# Fitting a minibinder to a Treponema XRE-family regulator

How can a small helical protein cover an oily surface while satisfying the charges around it? That is the problem posed by this site on a Treponema transcriptional regulator with an XRE-family helix-turn-helix domain, where leucines, isoleucines and a phenylalanine lie among acidic and basic side chains.

Every structure here is predicted, and every binding outcome is computed from those structures rather than measured.

Target sequence, possibly one domain of the protein: MEETMGDRIARLMKAKNLSQKEFAQAIESTEASVSRYLSNAREPGAKVLVKIANVLGVTVDEIVGKEDESDFSAEFPRIKLLLARNSKIITNEQKKEIINALLTDSTEDSGETF

Starting binder, 72 residues: SRAERRERARVRALFILLEVIRLVKQGVSRRRINEIAERAADREGVHGPARRFLRLLTRHLLRKAARAAARQ

Co-folded model of the target and the binder:
């Protein structure tokens, strides 16, 4: 398995010579929470991720990474089939809501890619 | 059959996911969303592979929301 979110945070802290204590203070958290973020026992919420990114001098995207995209990519054809097979009980509006939420943040995906 | 029961459980998971989507749009915290989704899964009998399916999709949505929140 590739580098996890906790692994990325730990690597970036080391690059900045920040201890867990210093990092916890900088993101206005506890050392216990930091320890759990680094071990992947707890995932930071959006507000904490913004603080982590600011302290480490990177973007939230760099911290979150892309490892969950491959798991999702494997599931997406199955989701499409499930929606198609259950059209009697899943309305077109509900299908659109699900697909839009899972695939696109705010940009169109009509760029001719799968 | 077993395959039909699995499919029905996955459909129920998608309906729970609709609730999760709406909670994410409302700005509900990650912890609260996970708690609500887990309780809904218990209530709706979403177990085993269907539960893992729901958790994968919920995590995907929450990470997308975190990226969106950071984009200013």
């Amino acid at each position: 398995m590739e580098e996890t979110m906790g692994d990325r945070i730990a690597r970036l802290m080391k690059a900045k010579n920040l201890s867990q204590k210093e990092f916890a203070q900088a993101i206005e958290s506890t050392e216990a929470s930091v320890s759990r973020y680094l071990s992947n026992a707890r995932e930071p919420g959006a507000k904490v991720l913004v603080k982590i990114a600011n302290v480490l001098g990177v973007t939230v995207d760099e911290i979150v990474g892309k490892e969950d995209e491959s798991d999702f990519s494997a599931e997406f054809p199955r989701i499409k089939l499930l929606l198609a097979r259950n059209s009697k009980i899943i309305t077109n509006e509900q299908k659109k809501e699900i697909i839009n939420a899972l695939l696109t943040d705010s940009t169109e995906d009509s760029g001719e890619t799968f | 059959s077993r395959a039909e029961r699995r499919e029905r459980a996955r459909v129920r998971a998608l309906f729970i996911l609709l609730e999760v989507i709406r909670l994410v749009k409302q700005g509900v915290s990650r912890r609260r969303i996970n708690e609500i989704a887990e309780r809904a899964a218990d209530r709706e009998g979403v177990h085993g592979p269907a539960r893992r399916f729901l958790r994968l999709l919920t995590r995907h949505l929450l990470r997308k929301a975190a990226r969106a929140a950071a984009r200013q």

Each candidate is made from the best design so far. Replaced positions always belong to the binder, and the residues they contact belong to the target.

## Candidate 1

Q: R31 sits near the like-charged R42, H60 touches F72 and L102, and K64 touches L102 and T104. What is the predicted impact on binding of R to N at position 31, H to R at 60 and K to N at 64?

A: Predicted binding strength increases, and all three replacements are carried forward. R60 adds a salt bridge to E69, and N64 hydrogen-bonds to the backbone of A101 and L103. These bonds may help, as may reduced repulsion at position 31.

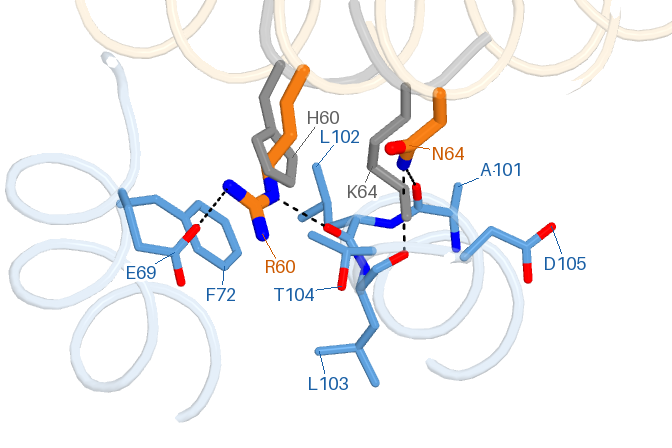
H to R at 60 and K to N at 64, old side chains gray and new orange, with target E69, F72, A101 and L103 in blue. Throughout, dashed lines are the polar contacts of just the one model drawn; a bond that most other predictions lack is treated as absent in the text.

## Candidate 2

Q: E7 bonds with R85 and N86, R60 with E69, and R63 with E67 and D68. Do E to D at position 7, R to Y at 60 and R to N at 63 raise, lower or preserve predicted binding?

A: They roughly preserve it and are not kept. D7 still pairs with R85, Y60 lies against D68, E69, F72 and L102, and N63 hydrogen-bonds to D68, perhaps offsetting the lost salt bridges.

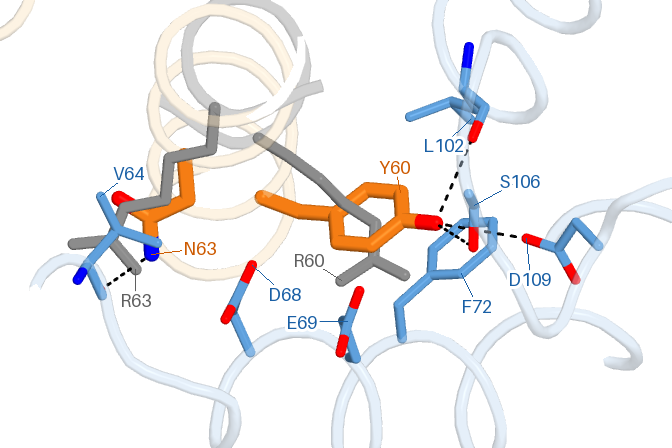
R to Y at 60 and R to N at 63, with target D68, E69 and F72.

## Candidate 3

Q: E7 and V11 both meet L82 and N86, while R67 pairs with D61. With E to R at position 7, V to A at 11 and R to N at 67, is the candidate expected to bind less or more avidly?

A: Far less avidly, and it is discarded. The model cannot place it reliably. Repulsion from target R85, a smaller nonpolar surface and loss of the D61 pairing are possible causes.

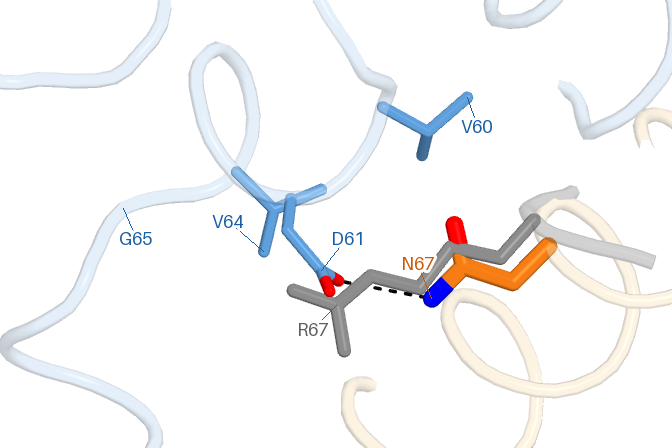
R to N at 67, with target V60, D61 and V64.

## Candidate 4

Q: On helix 1, E7 pairs with R85, V11 touches L82, and L18 touches Q94, E97 and I98. Do E to H at position 7, V to I at 11 and L to V at 18 improve predicted recognition?

A: No, it worsens, and none is kept. I11 holds the same contacts, but H7 loses the salt bridge and V18 no longer reaches E97. Either loss may contribute.

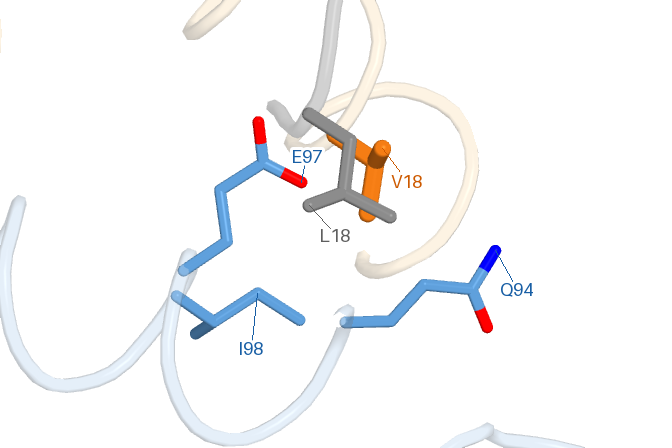
L to V at 18, with target Q94, E97 and I98.

## Candidate 5

Q: R10 pairs with E75, L17 touches L102, and N31 grazes R42. With R to M at position 10, L to F at 17 and N to R at 31, does predicted binding match, exceed or fall short of the best design so far?

A: It about matches it, so nothing changes. F17 spreads over I98, A101 and L102, but M10 gives up the salt bridge and R31 approaches the positive R42. Gains and losses may cancel.

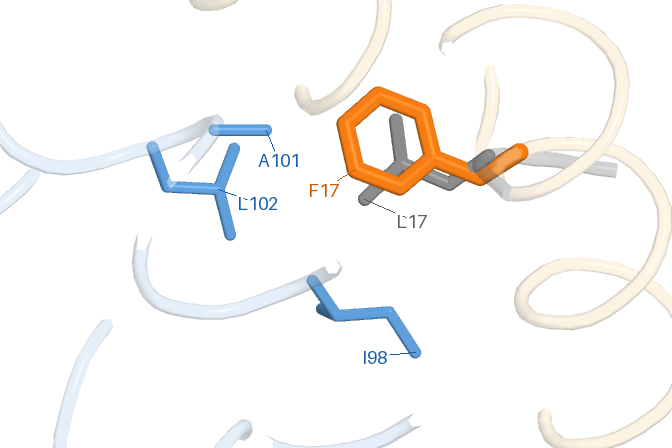
L to F at 17, with target I98, A101 and L102.

## Candidate 6

Q: L18 and I21 rest against E97 and I98, and R60 contacts E69, F72 and L102. Give a verdict on L to G at position 18, I to T at 21 and R to N at 60: tighter, looser or the same?

A: Predicted binding is much looser, and the candidate is dropped. No dependable complex emerges. The smaller side chains probably bury less surface, and glycine may weaken helix 1.

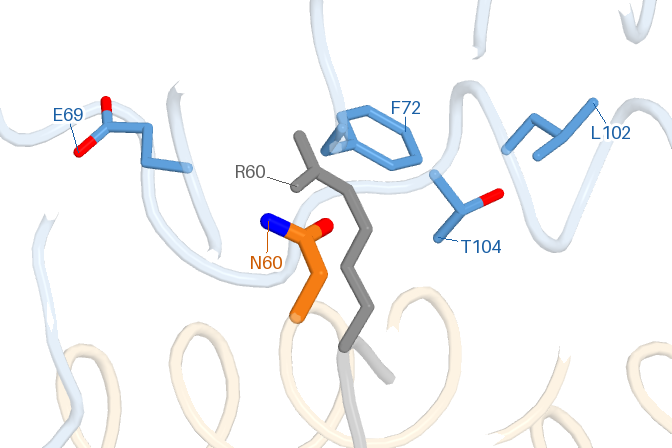
R to N at 60, with target E69, F72 and L102.

## Candidate 7

Q: E7 pairs with R85, N64 bonds to the backbone of A101 and L103, and R67 pairs with D61. How do E to K at position 7, N to D at 64 and R to K at 67 affect binding?

A: Computed binding strength decreases sharply, so none is kept. K67 retains its salt bridge, but K7 faces the positive R85, and D64 touches T104 without the backbone bonds. Repulsion and aspartate's inability to donate hydrogen bonds are plausible causes.

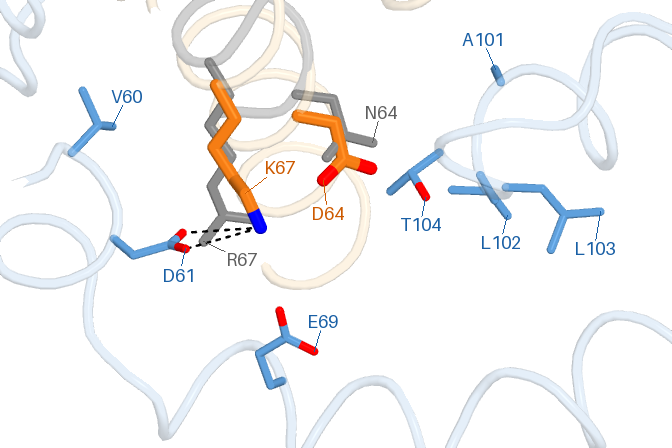
N to D at 64 and R to K at 67, with target D61, A101, L103 and T104.

## Candidate 8

Q: E7 and L14 touch L82, while L57 sits against F72, I79 and L102. Do E to D at position 7, L to M at 14 and L to R at 57 raise, lower or preserve predicted binding?

A: They lower it greatly and are discarded. The binder's placement is uncertain, but forcing a charged arginine among nonpolar residues is likely costly.

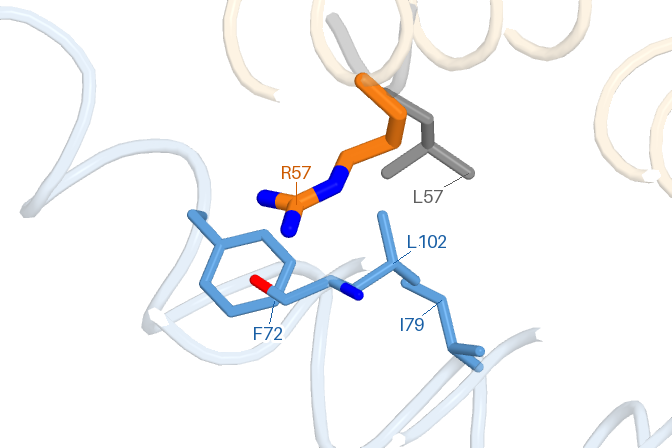
L to R at 57, overlaid on the earlier design's pose, with target F72, I79 and L102.

## Candidate 9

Q: E7 bonds with R85 and N86, L61 touches A101 and L102, and R71 grazes D105. With E to Y at position 7, L to M at 61 and R to K at 71, is modelled binding less or more avid?

A: About equally avid, so the best design so far stands. Y7 keeps L82 and N86, M61 keeps leucine's partners, and K71 pairs with D105. The lost bridge to R85 appears dispensable here.

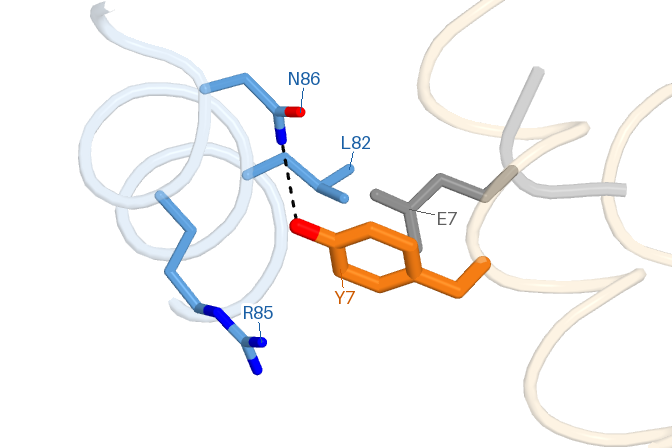
E to Y at 7, with target L82, R85 and N86.

## Candidate 10

Q: F15 touches I90; I21 touches E97, I98 and A101; L57 touches F72, I79 and L102. Do F to Y at position 15, I to L at 21 and L to M at 57 improve recognition?

A: No, predicted recognition worsens greatly, and none is kept. Y15 shifts to I89, L21 keeps the same partners, and M57 adds E75. These modest contact changes do not explain so large a drop.

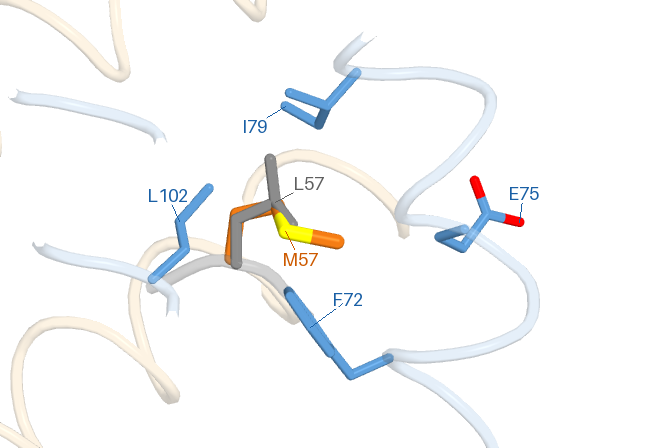
L to M at 57, with target F72, E75, I79 and L102.

## Candidate 11

Q: L17 touches L102, L56 touches D68, D71 and E75, and A68 has no stable partner. With L to F at positions 17 and 56 and A to R at 68, does predicted binding match, exceed or fall short of the best design so far?

A: It exceeds it, and all three are carried forward. F17 covers I98, A101 and L102, F56 meets D71, F72 and E75, and R68 hydrogen-bonds to the backbone of N100 and L103. Broader packing and new bonds may both help.

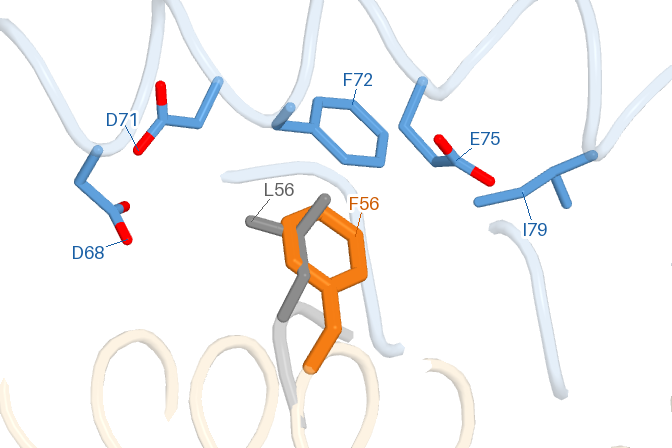
L to F at 56, with target D71, F72 and E75.

## Candidate 12

Q: L14 touches L82 and I98, N31 now hydrogen-bonds to R42, and A65 grazes A46. Do L to Q at position 14, N to Y at 31 and A to M at 65 make predicted binding tighter, looser or the same?

A: Looser, and they are dropped. Q14 puts a polar amide against L82 and I90, probably a poor match. Y31 loses the hydrogen bond, and M65 gains no new partner.

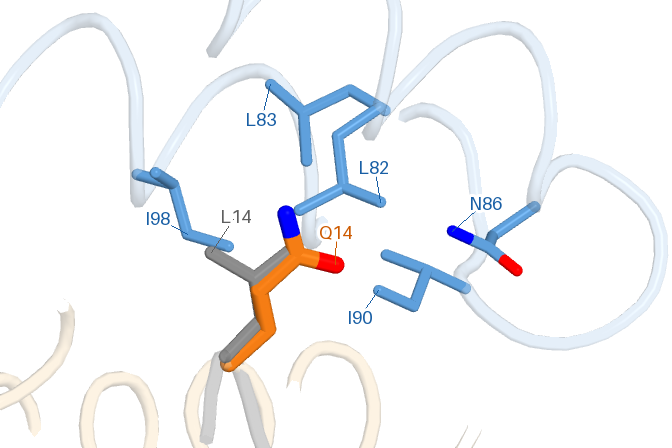
L to Q at 14, with target L82, I90 and I98.

## Candidate 13

Q: R5 and D42 make no lasting target contact, while R30 on helix 2 meets E43 and G45. What is the impact of R to A at position 5, R to K at 30 and D to E at 42?

A: Predicted binding strength increases, and all three are carried forward. K30 keeps the hydrogen bond to the E43 backbone and touches P44 and G45, while A5 and E42 stay off the interface. Contacts explain little, though better helix formation might contribute.

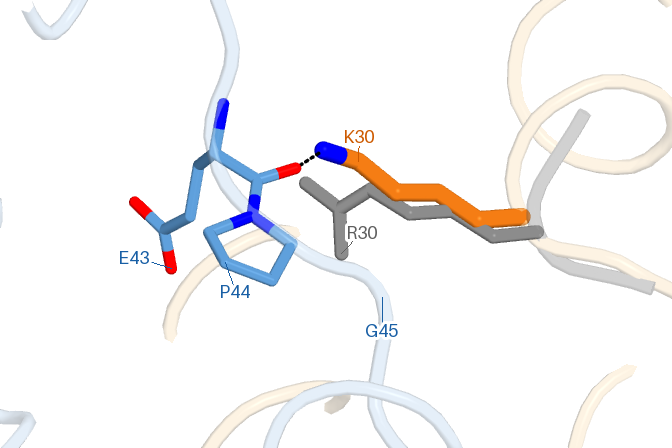
R to K at 30, with target E43, P44 and G45.

## Candidate 14

Q: L14 touches L82 and I98, F17 covers I98, A101 and L102, and K30 bonds to E43. Do L to M at position 14, F to P at 17 and K to S at 30 raise, lower or preserve predicted binding?

A: They lower it greatly and are discarded. M14 meets L82, L83 and I90, and S30 bonds to the A46 backbone. P17 loses the ring's contacts and probably distorts helix 1.

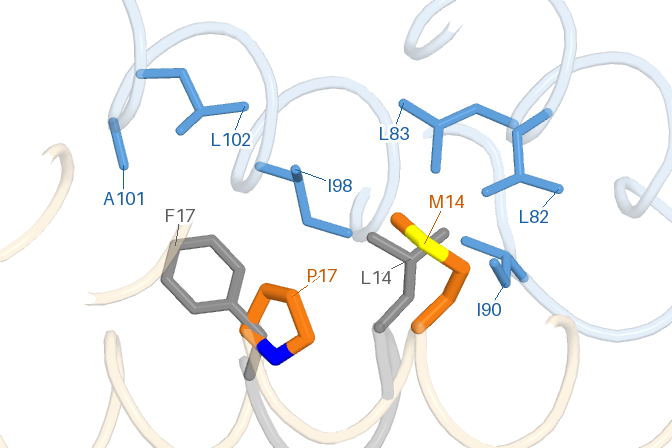
L to M at 14 and F to P at 17, with target L82, I98, A101 and L102.

## Candidate 15

Q: I21 touches A101, R60 pairs with D68 and E69, and A65 grazes A46. With I to L at position 21, R to K at 60 and A to T at 65, is modelled binding less or more avid?

A: About equally avid, and none is kept. K60 retains both salt bridges, suggesting that lysine can stand in for arginine. L21 adds E97 and T65 settles against A46, without net benefit.

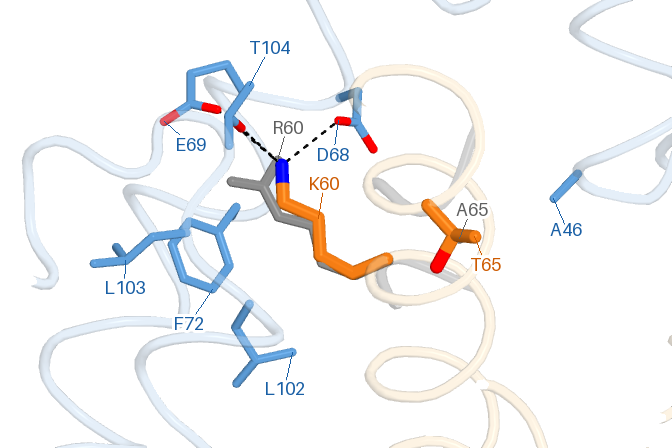
R to K at 60 and A to T at 65, with target A46, D68 and E69.

## Candidate 16

Q: F56 touches D71, F72 and E75, L62 grazes A46, and R68 bonds to N100 and L103. Do F to I at position 56, L to F at 62 and R to L at 68 improve recognition?

A: No, computed recognition worsens greatly, and the candidate is dropped. I56 loses D71, F62 remains peripheral, and L68 finds no stable partner. Losing arginine's bonds to the target backbone is a plausible cause.

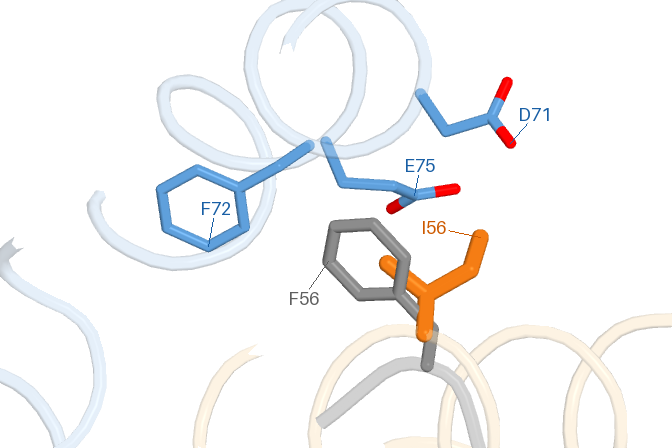
F to I at 56, with target D71, F72 and E75.

## Candidate 17

Q: I21 touches A101, F56 touches D71, F72 and E75, and L62 grazes A46. With I to M at position 21, F to K at 56 and L to F at 62, does predicted binding match, exceed or fall short of the best design so far?

A: It about matches it, so nothing changes. M21 adds E97 and I98, K56 disengages, and F62 stays marginal. Either the ring at 56 matters little or methionine compensates.

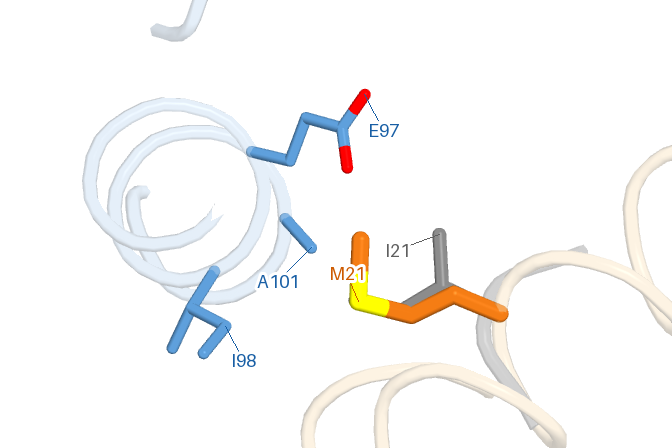
I to M at 21, with target E97, I98 and A101.

## Candidate 18

Q: L14 touches L82 and I98, R63 pairs with E43 and D68, and N64 bonds to the backbone of A101 and L102. Give a verdict on L to Y at position 14, R to E at 63 and N to M at 64: tighter, looser or the same?

A: Predicted binding is much looser, and none is kept. With no trustworthy arrangement to inspect, crowding at 14, repulsion at 63 and lost hydrogen bonds at 64 all remain possible.

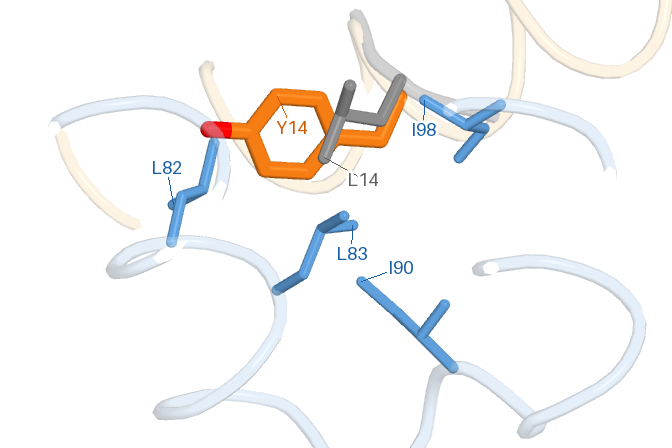
L to Y at 14, overlaid on the earlier design's pose, with target L82, L83, I90 and I98.

## Candidate 19

Q: Loop residue G27 has no regular partner, R67 pairs with D61 and D68, and R68 bonds to N100 and L103. What is the impact of G to D at position 27, R to L at 67 and R to V at 68?

A: Predicted binding strength decreases sharply, and the candidate is discarded. L67 only brushes T104, while D27 and V68 hold no contact. Losing both arginines probably frees the end of helix 3.

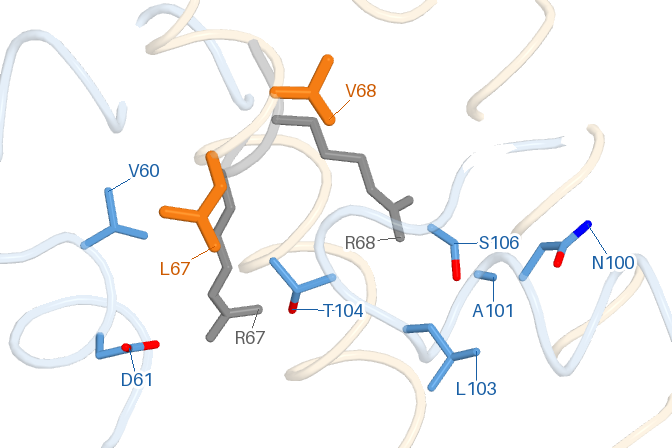
R to L at 67 and R to V at 68, with target D61, N100, L103 and T104.

## What this target wants from a binder

The overall best is candidate 13, which includes the replacements from candidates 1 and 11. Its interface is confidently modelled, and its predicted binding is far better than the starting design's.

Final sequence: SRAEARERARVRALFIFLEVIRLVKQGVSKNRINEIAERAAEREGVHGPARRFLRFLTRRLLRNAARRAARQ

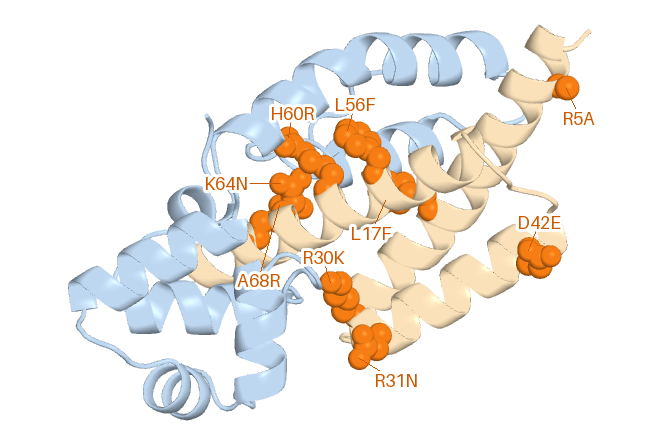
The final complex, with the target pale blue, the binder pale orange and side chains that differ from the start as orange spheres.

Because replacements come in groups, individual roles are inferred. The predictions favor a nonpolar core of binder L14, F15, F17, L18, F53 and L57 against target I79, L82, I90, I98 and L102. Beside it, they favor positive side chains at binder 60, 63 and 67 facing target E43, D61, D68 and E69, and hydrogen-bond donors, N64 and R68, reaching the target backbone from N100 to L103.

Binder positions 7, 21, 56, 60 and 63 tolerate some alternatives, whereas every candidate that replaces L14, L18, L57, N64, R67 or R68 fares worse. The predictions argue against polar or charged replacements in the core, glycine or proline within helix 1, like charges facing each other, and nonpolar residues at 67 and 68.